A minibinder walk-through on a TfoX N-terminal domain-containing protein

The residue that gives this site its character is a phenylalanine, the second of two neighboring ones, sitting in a loop at the end of a strand. It belongs to a TfoX N-terminal domain-containing protein from Acidobacteriota, and the binder is a 78-residue minibinder that meets it mainly with two helices. Every structure and every verdict on binding below came out of a computer model, and none was measured at the bench.

Target sequence: MKQKRSSPPKLPATSEQMKAWSAALAGEAGGWPQIKTRGFFGFTALYRNDRIFALLPRTRGMETANSLAFKLESAAASVRRRLEKDARIGSTQMQNARWFTFELSSDGDLHDALGWLSMAYEAAGKTTKSS
Starting binder sequence: NNMSRDDLYDELPRLVYDAGIEDDGGENPNPEIAEIRQIFYQVWILYRAPSRRERRILRRMRRLLRRTRRLIRRLAAQ

Structure prediction before any mutation:
């Protein structure tokens, strides 16, 4: 077994199509209350009230060229079942993971991608510091 | 150290947001930004790693976050 290379890992370069999909998603999400966007190491990061909830490919993809990432701070059991049944959601080996990936393959995936982003956005608002 | 992998992974975006740091992932970034970018890639890989070595993973993520804080302070001093 050879482990000679210590070069740092890289996330894959994104595709031109994914850049367009990311721009469309960012445009839609940009109108949501309390949204802030930042350039984030190859991604457009979406924040609600300083809480990050998504990484949209700009020059890099999340694990694949056409995958975005989103965070569900909390999710009901029904939502977790939906995550498990959606083949476009990347699998995870960590119990109770809050970060997920979604891979787009066609324009038809945009509606569902936006749906997951909307859920992430709503979840980010429910973890407020009310005390 | 009660922070989970999720907590540690979320810390990096929080530090970057609070510091006002932005990077589009292009070529030839400032050296401190380039290093934080590499830390982000490593932290994501650790976040996705199998759980067989959880304590080791958490220790490495914490070390990378301490390095990130040092880099941010260096950037702020420029």
């Amino acid at each position: 077994m050879k482990q000679k290379r210590s070069s740092p890992p890289k996330l894959p370069a994104t595709s031109e199509q994914m850049k367009a999909w990311s721009a469309a998603l960012a445009g839609e999400a940009g109108g949501w209350p309390q949204i802030k966007t930042r350039g984030f190491f190859g991604f457009t990061a979406l924040y609600r009230n300083d809480r990050i909830f998504a990484l949209l490919p700009r020059t890099r993809g999340m694990e694949t060229a056409n995958s975005l990432a989103f965070k569900l701070e909390s999710a009901a059991a029904s939502v977790r079942r939906r995550l498990e049944k959606d083949a476009r959601i990347g699998s995870t080996q960590m119990q109770n993971a809050r970060w997920f990936t979604f891979e787009l393959s066609s324009d038809g995936d945009l509606h569902d991608a936006l749906g997951w982003l909307s859920m992430a956005y709503e979840a980010a608002g429910k973890t407020t510091k009310s005390s | 150290n009660n922070m989970s992998r999720d907590d540690l992974y979320d810390e990096l975006p929080r530090l970057v947001y609070d510091a006002g740091i932005e990077d589009d992932g292009g070529e030839n970034p400032n050296p401190e930004i380039a290093e934080i970018r590499q830390i982000f890639y490593q932290v994501w890989i650790l976040y996705r790693a199998p759980s067989r070595r959880e304590r080791r993973i958490l220790r490495r993520m914490r070390r990378l976050l301490r390095r990130t804080r040092r880099l941010i302070r260096r950037l702020a001093a420029q």

That phenylalanine is the target's F41. In the starting design, the binder's V16, D23, I36, R37 and F40 all lay against it. Its neighbor F40 on the target, together with I52 and L55, extended the greasy surface, while target W99 offered a broad aromatic face further along. Around these sat positive charges, K36, R38, K71 and R98, which the binder met with acids on helix 1: D6, D7 and D10. Target E63 was the acidic exception, paired with binder R48. Each design below was compared with the baseline, meaning the best design up to that point.

The first design carried D7E. D7, on helix 1, formed a salt bridge with target R98. Predicted binding was about the same, so the baseline stood. E7 kept the negative charge but made only slight contact with R98. Binder D6 and D10 also paired with R98 in the baseline, which may be why the weaker contact cost little.

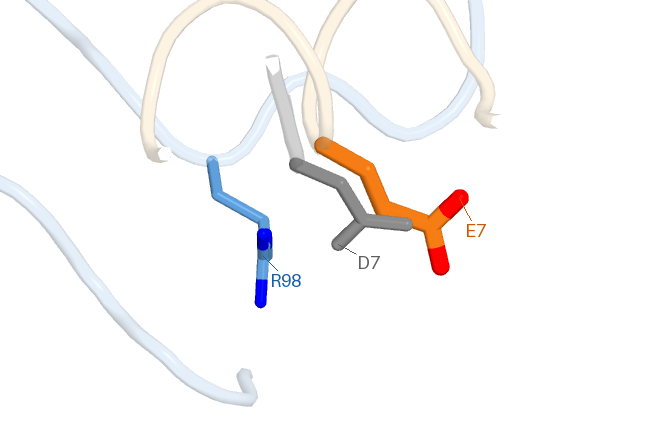
Close-up of D7E beside target R98, with the old side chain gray, the new one orange and the target blue. Throughout, dashed lines are the polar contacts of just the one model drawn; the description keeps to bonds found in a majority of the models.

Next came E22N, in the loop after helix 1. E22 lay against target R38, and its side chain hydrogen-bonded to the backbone of G39. The substitution left predicted binding essentially level, and the baseline was kept. N22 made the same two kinds of contact, so a polar side chain probably suffices here even without the charge.

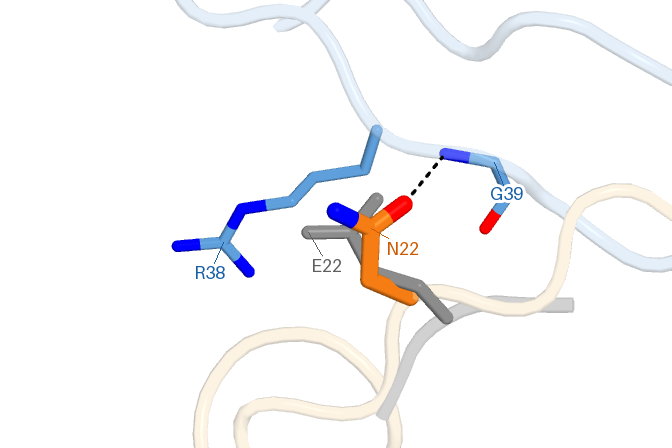
Close-up of E22N with target R38 and G39.

The third design tested Y47R on helix 2. Y47 touched target M94 and W99, and its side chain hydrogen-bonded to the backbone of R98 and W99. No clear change in binding was predicted, and the baseline stayed put. R47 gave up W99 for a salt bridge with target E63 while still touching M94. A gained charge pair probably offset the lost aromatic contact.

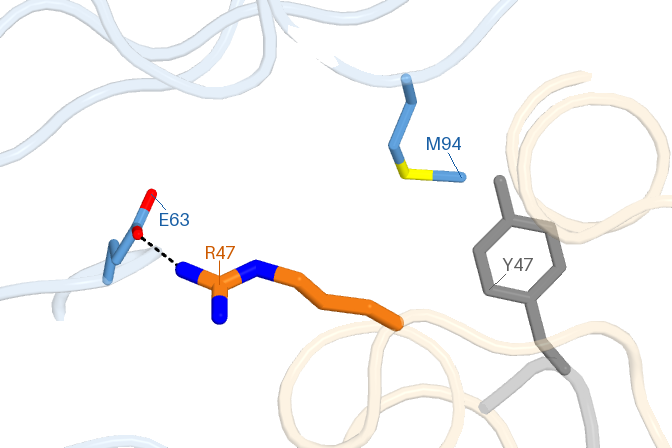
Close-up of Y47R with target E63 and M94, the old binder laid onto the new pose.

Y41W followed, also on helix 2. Y41 rested on target P9, K10 and L11, and its side chain hydrogen-bonded to the backbone of F41. This substitution is predicted to boost binding, and it was carried forward as the new baseline. W41 held that hydrogen bond and the contacts with K10 and L11, and exchanged P9 for R60. The larger aromatic surface is a plausible reason for the gain.

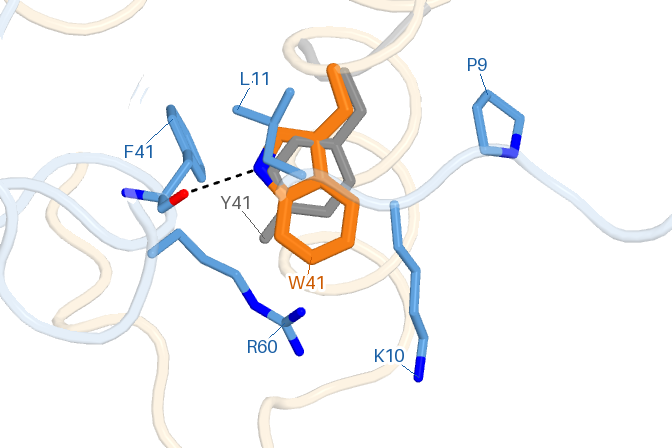
Close-up of Y41W with target P9, K10, L11, F41 and R60.

P50M changed a loop residue just after helix 2, where P50 touched target Q93. Predicted binding was far weaker, so the baseline was retained. M50 had no lasting contact with the target, and binder R5 and D6 both lost M94. Losing one small contact hardly accounts for so large a drop; the flexible methionine may have loosened a loop that the rigid proline held in shape.

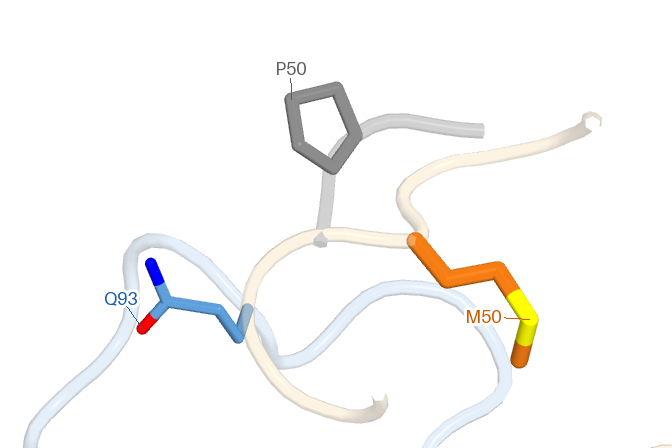
Close-up of P50M near target Q93.

In the loop between the helices, G25Y replaced a glycine that made only marginal contact with target F41, G42 and T59. The outcome was predicted to be about equal, and the baseline remained. Y25 did reach the target: its side chain hydrogen-bonded to R58, and its backbone to T59. These additions brought no predicted benefit, perhaps because a polar contact at the edge must first displace water.

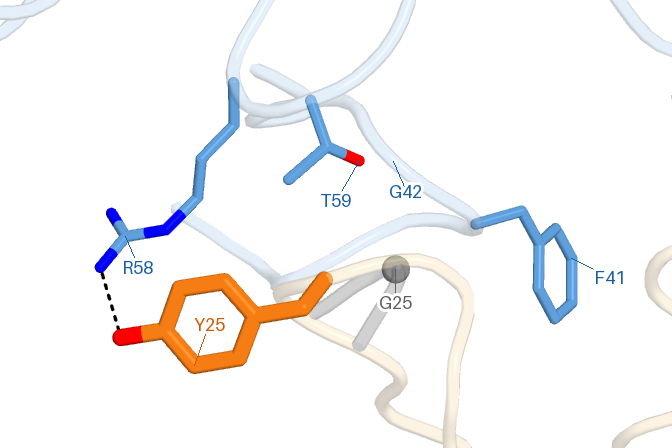
Close-up of G25Y with target F41, G42, R58 and T59.

D23K altered the same loop. D23 made backbone-to-backbone hydrogen bonds with target G39, F40 and F41, and also lay against F41. The substitution is predicted to diminish binding severely, and it was not kept. K23 lost those hydrogen bonds and had only a faint contact with F41. Reversing the charge also put a lysine in a neighborhood that already holds target R38, which probably pushed this stretch away.

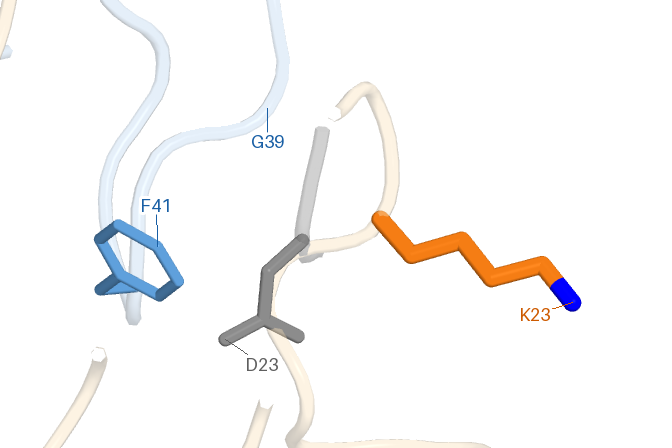
Close-up of D23K with target G39 and F41.

R48T removed a charged side chain from helix 2. R48 formed a salt bridge with target E63 and hydrogen-bonded through its side chain to the backbone of S91. Predicted binding held steady, and the baseline was unchanged. T48 kept little more than a light touch on E63. The contacts alone would suggest a loss; the salt bridge may have been exposed to water and so worth little.

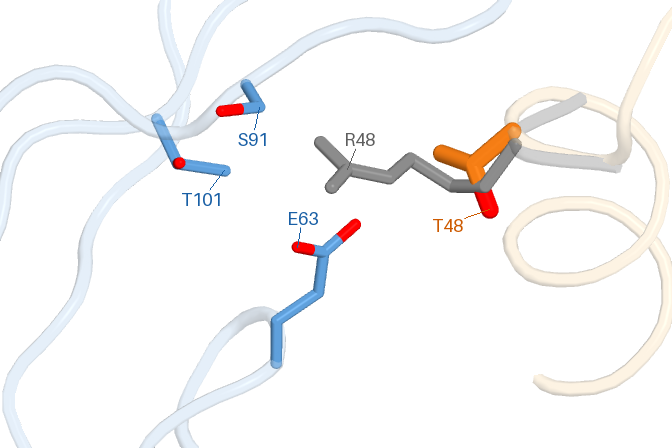
Close-up of R48T with target E63, S91 and T101.

I36V was a small trim on helix 2, where I36 lay against target F41. It made no real difference to predicted binding, and the baseline carried on. V36 still touched F41, and the two side chains differ by a single carbon, so a near-tie is unsurprising.

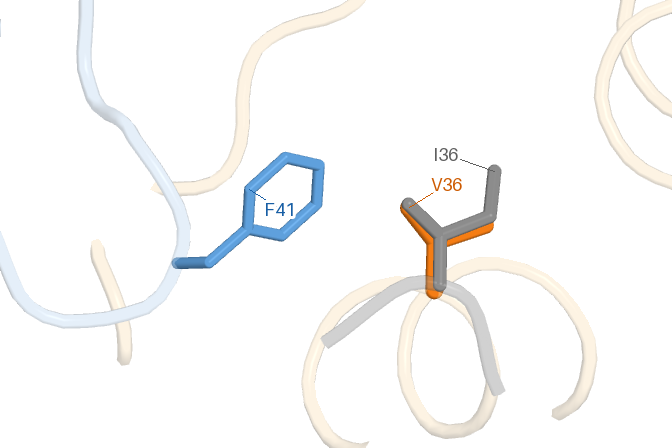
Close-up of I36V with target F41.

The next design combined L12I on helix 1 with F40K on helix 2. Binder L12 touched target F40, and binder F40 sat among target F40, F41, F43 and L55. Together the substitutions gave weaker predicted binding, and the baseline was kept. I12 still met target F40, while K40 lost L55 and W41 lost its hydrogen bond to the backbone of F41. A charged lysine suits such a greasy pocket poorly, though the pair was not tested separately.

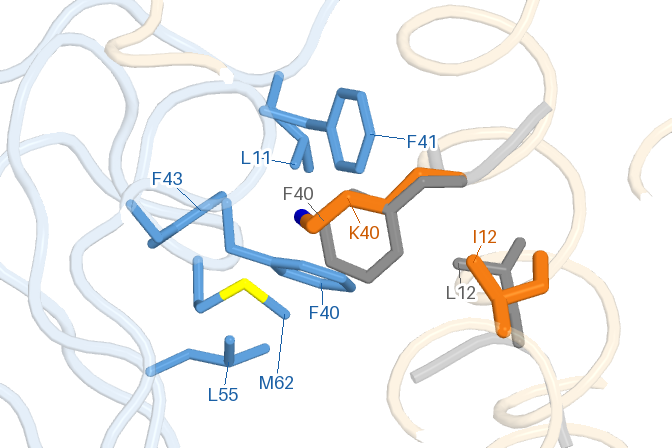
Close-up of L12I and F40K with target L11, F40, F41, F43, L55 and M62.

D10W struck at the polar side of helix 1. D10 formed a salt bridge with target K71 and a hydrogen bond to W99, with target E73 close by as a like charge. Binding was predicted to be much weaker, and the baseline survived. W10 lay against R51, I52 and K71, but a neutral side chain could not replace the salt bridge, and the hydrogen bond to W99 was gone too.

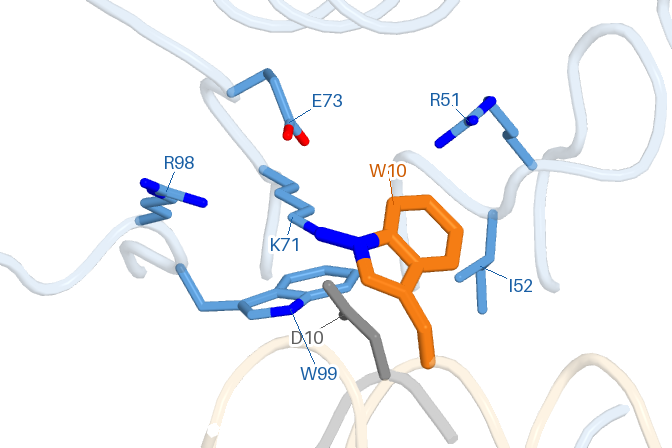
Close-up of D10W with target R51, I52, K71, E73, R98 and W99.

Y17R came further along helix 1. Y17 touched target K36, Y47 and D50. The substitution is predicted to diminish binding, so the baseline stayed. R17 hydrogen-bonded through its side chain to the backbone of D50 but lost K36 and Y47. Placing a positive charge near target K36 and R38 is a likely cost.

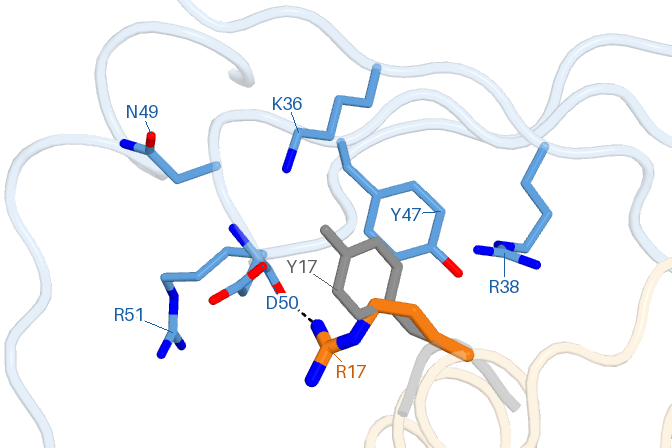
Close-up of Y17R with target K36, R38, Y47, N49, D50 and R51.

Another double design joined E22Y in the loop to F40E on helix 2. E22 paired with target R38 and hydrogen-bonded to the backbone of G39; binder F40 filled the greasy pocket described above. Predicted binding fell a long way, and the baseline was retained. Y22 still touched R38 and G39, but without the salt bridge, and E40 kept only target F40 and F41. An acid buried among phenylalanines is a likely problem, although E22Y may have contributed.

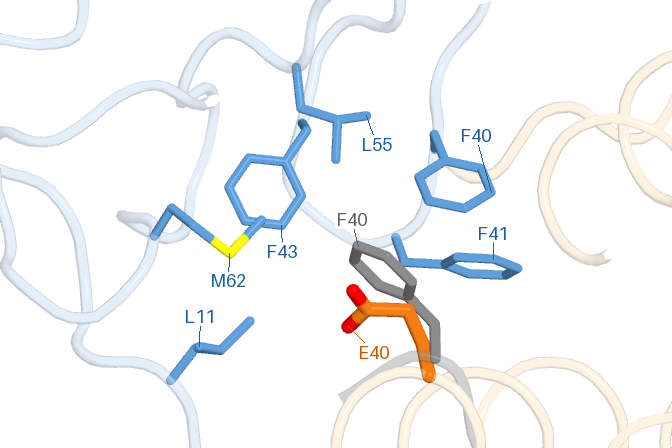
Close-up of F40E, from the E22Y and F40E design, with target L11, F40, F41, F43, L55 and M62.

Y9F and V16I were then made together on helix 1. Y9 lay against target W99, and V16 against target F40 and F41. The pair was predicted to strengthen binding and became the new baseline. F9 and I16 touched the same target residues as before. Both changes made the helix greasier where it faces aromatic rings, which may explain the gain, but how much each contributed is unknown.

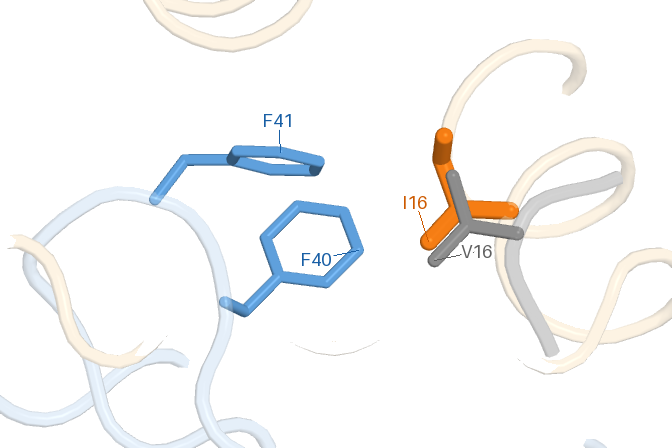
Close-up of V16I, from the Y9F and V16I design, with target F40 and F41.

S51A modified the loop after helix 2, where S51 only grazed target Q93. The prediction was a near-tie, with the baseline left in place. A51 grazed Q93 in the same way, so there was little to gain or lose.

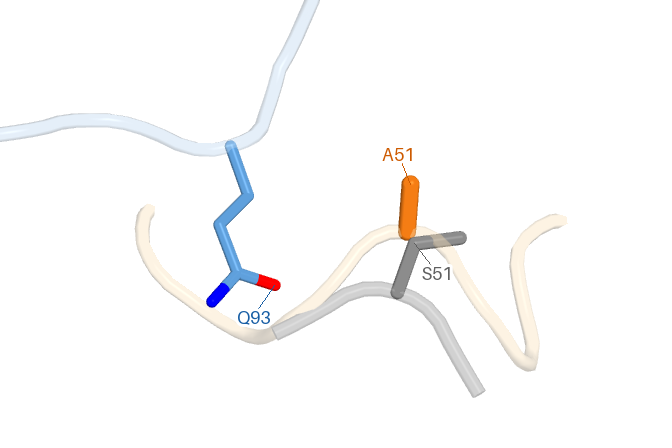
Close-up of S51A near target Q93.

D6E lengthened an acid on helix 1. D6 touched target A97 and R98, with a salt bridge to R98 and a side-chain hydrogen bond to its backbone. Binding was again predicted to be about the same, and the baseline held. E6 retained the hydrogen bond and added contact with M94, but lost the salt bridge, so the exchange probably balanced out.

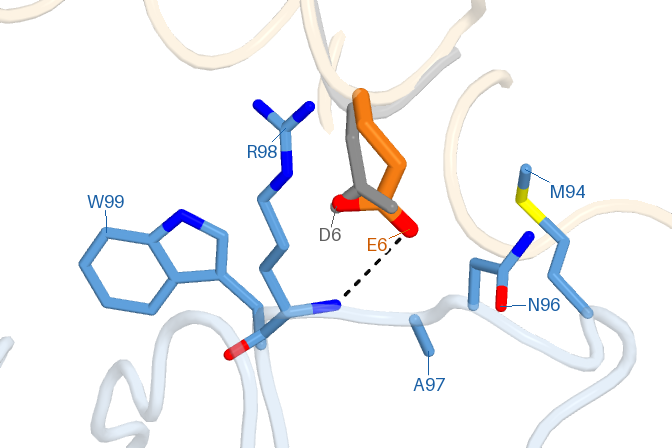
Close-up of D6E with target M94, N96, A97, R98 and W99.

P13L replaced a proline within helix 1 that rested on target F40 and I52. Stronger binding was predicted, and the substitution joined the baseline. L13 kept both contacts and added W99. Y17 nearby also gained contacts with R38 and D50, while E22 lost its salt bridge with R38. The larger greasy side chain, bridging F40 and W99, is the simplest explanation.

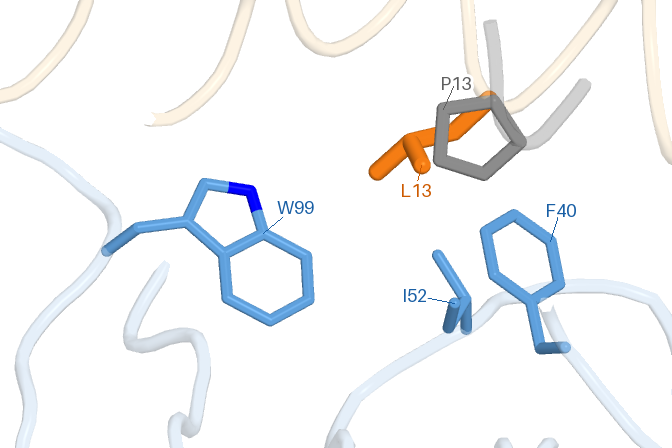
Close-up of P13L with target F40, I52 and W99.

S51N returned to the loop position that had only grazed target Q93. It left predicted binding where it was, and the baseline did not change. N51 lay against Q93 and its backbone hydrogen-bonded to it, but this contact at the rim apparently added too little to matter.

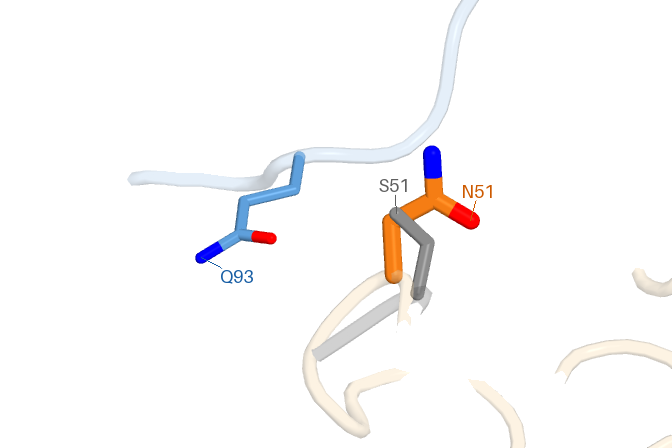
Close-up of S51N with target Q93.

The best design overall was therefore the baseline that carried Y41W, Y9F, V16I and P13L. Its binding is predicted to be far stronger than that of the starting design, and the model was confident in its pose.

Final binder sequence: NNMSRDDLFDELLRLIYDAGIEDDGGENPNPEIAEIRQIFWQVWILYRAPSRRERRILRRMRRLLRRTRRLIRRLAAQ

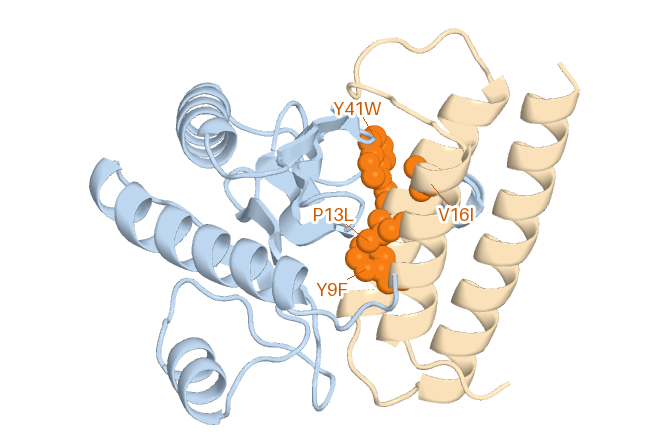
The whole final complex, with the target pale blue, the binder pale orange and the side chains that differ from the start shown as orange spheres.

What does this target want from a binder? The predictions favor a greasy, well-filled face against target F40, F41, I52, L55 and W99. Binder positions 9, 13, 16 and 40 carry much of it. Leucine did better than proline at 13, and phenylalanine at 9 with isoleucine at 16 helped as a pair. At 40, both designs that brought in a charge were predicted to be weaker, though each held a second substitution. Position 41 favored a large aromatic, tryptophan over tyrosine, beside K10, L11 and R60.

Around that face, the predictions favor acids opposite the target's positive charges. D10, facing K71, was costly to replace with tryptophan, and D23 was costly to replace with lysine. At 6 and 7, aspartate and glutamate were about equal; losing the acid there was never tested. Tyrosine at 17 was preferred to arginine, near K36 and R38.

Elsewhere there was more freedom. Single substitutions at 22, 25, 36, 47, 48 and 51 changed little, and new polar contacts at 25 and 51 brought no predicted gain. The loop proline at 50 is best left alone, even though its contacts do not fully show why. Above all, the predictions advise against putting charge into the greasy center or positive charge beside K36 and R38.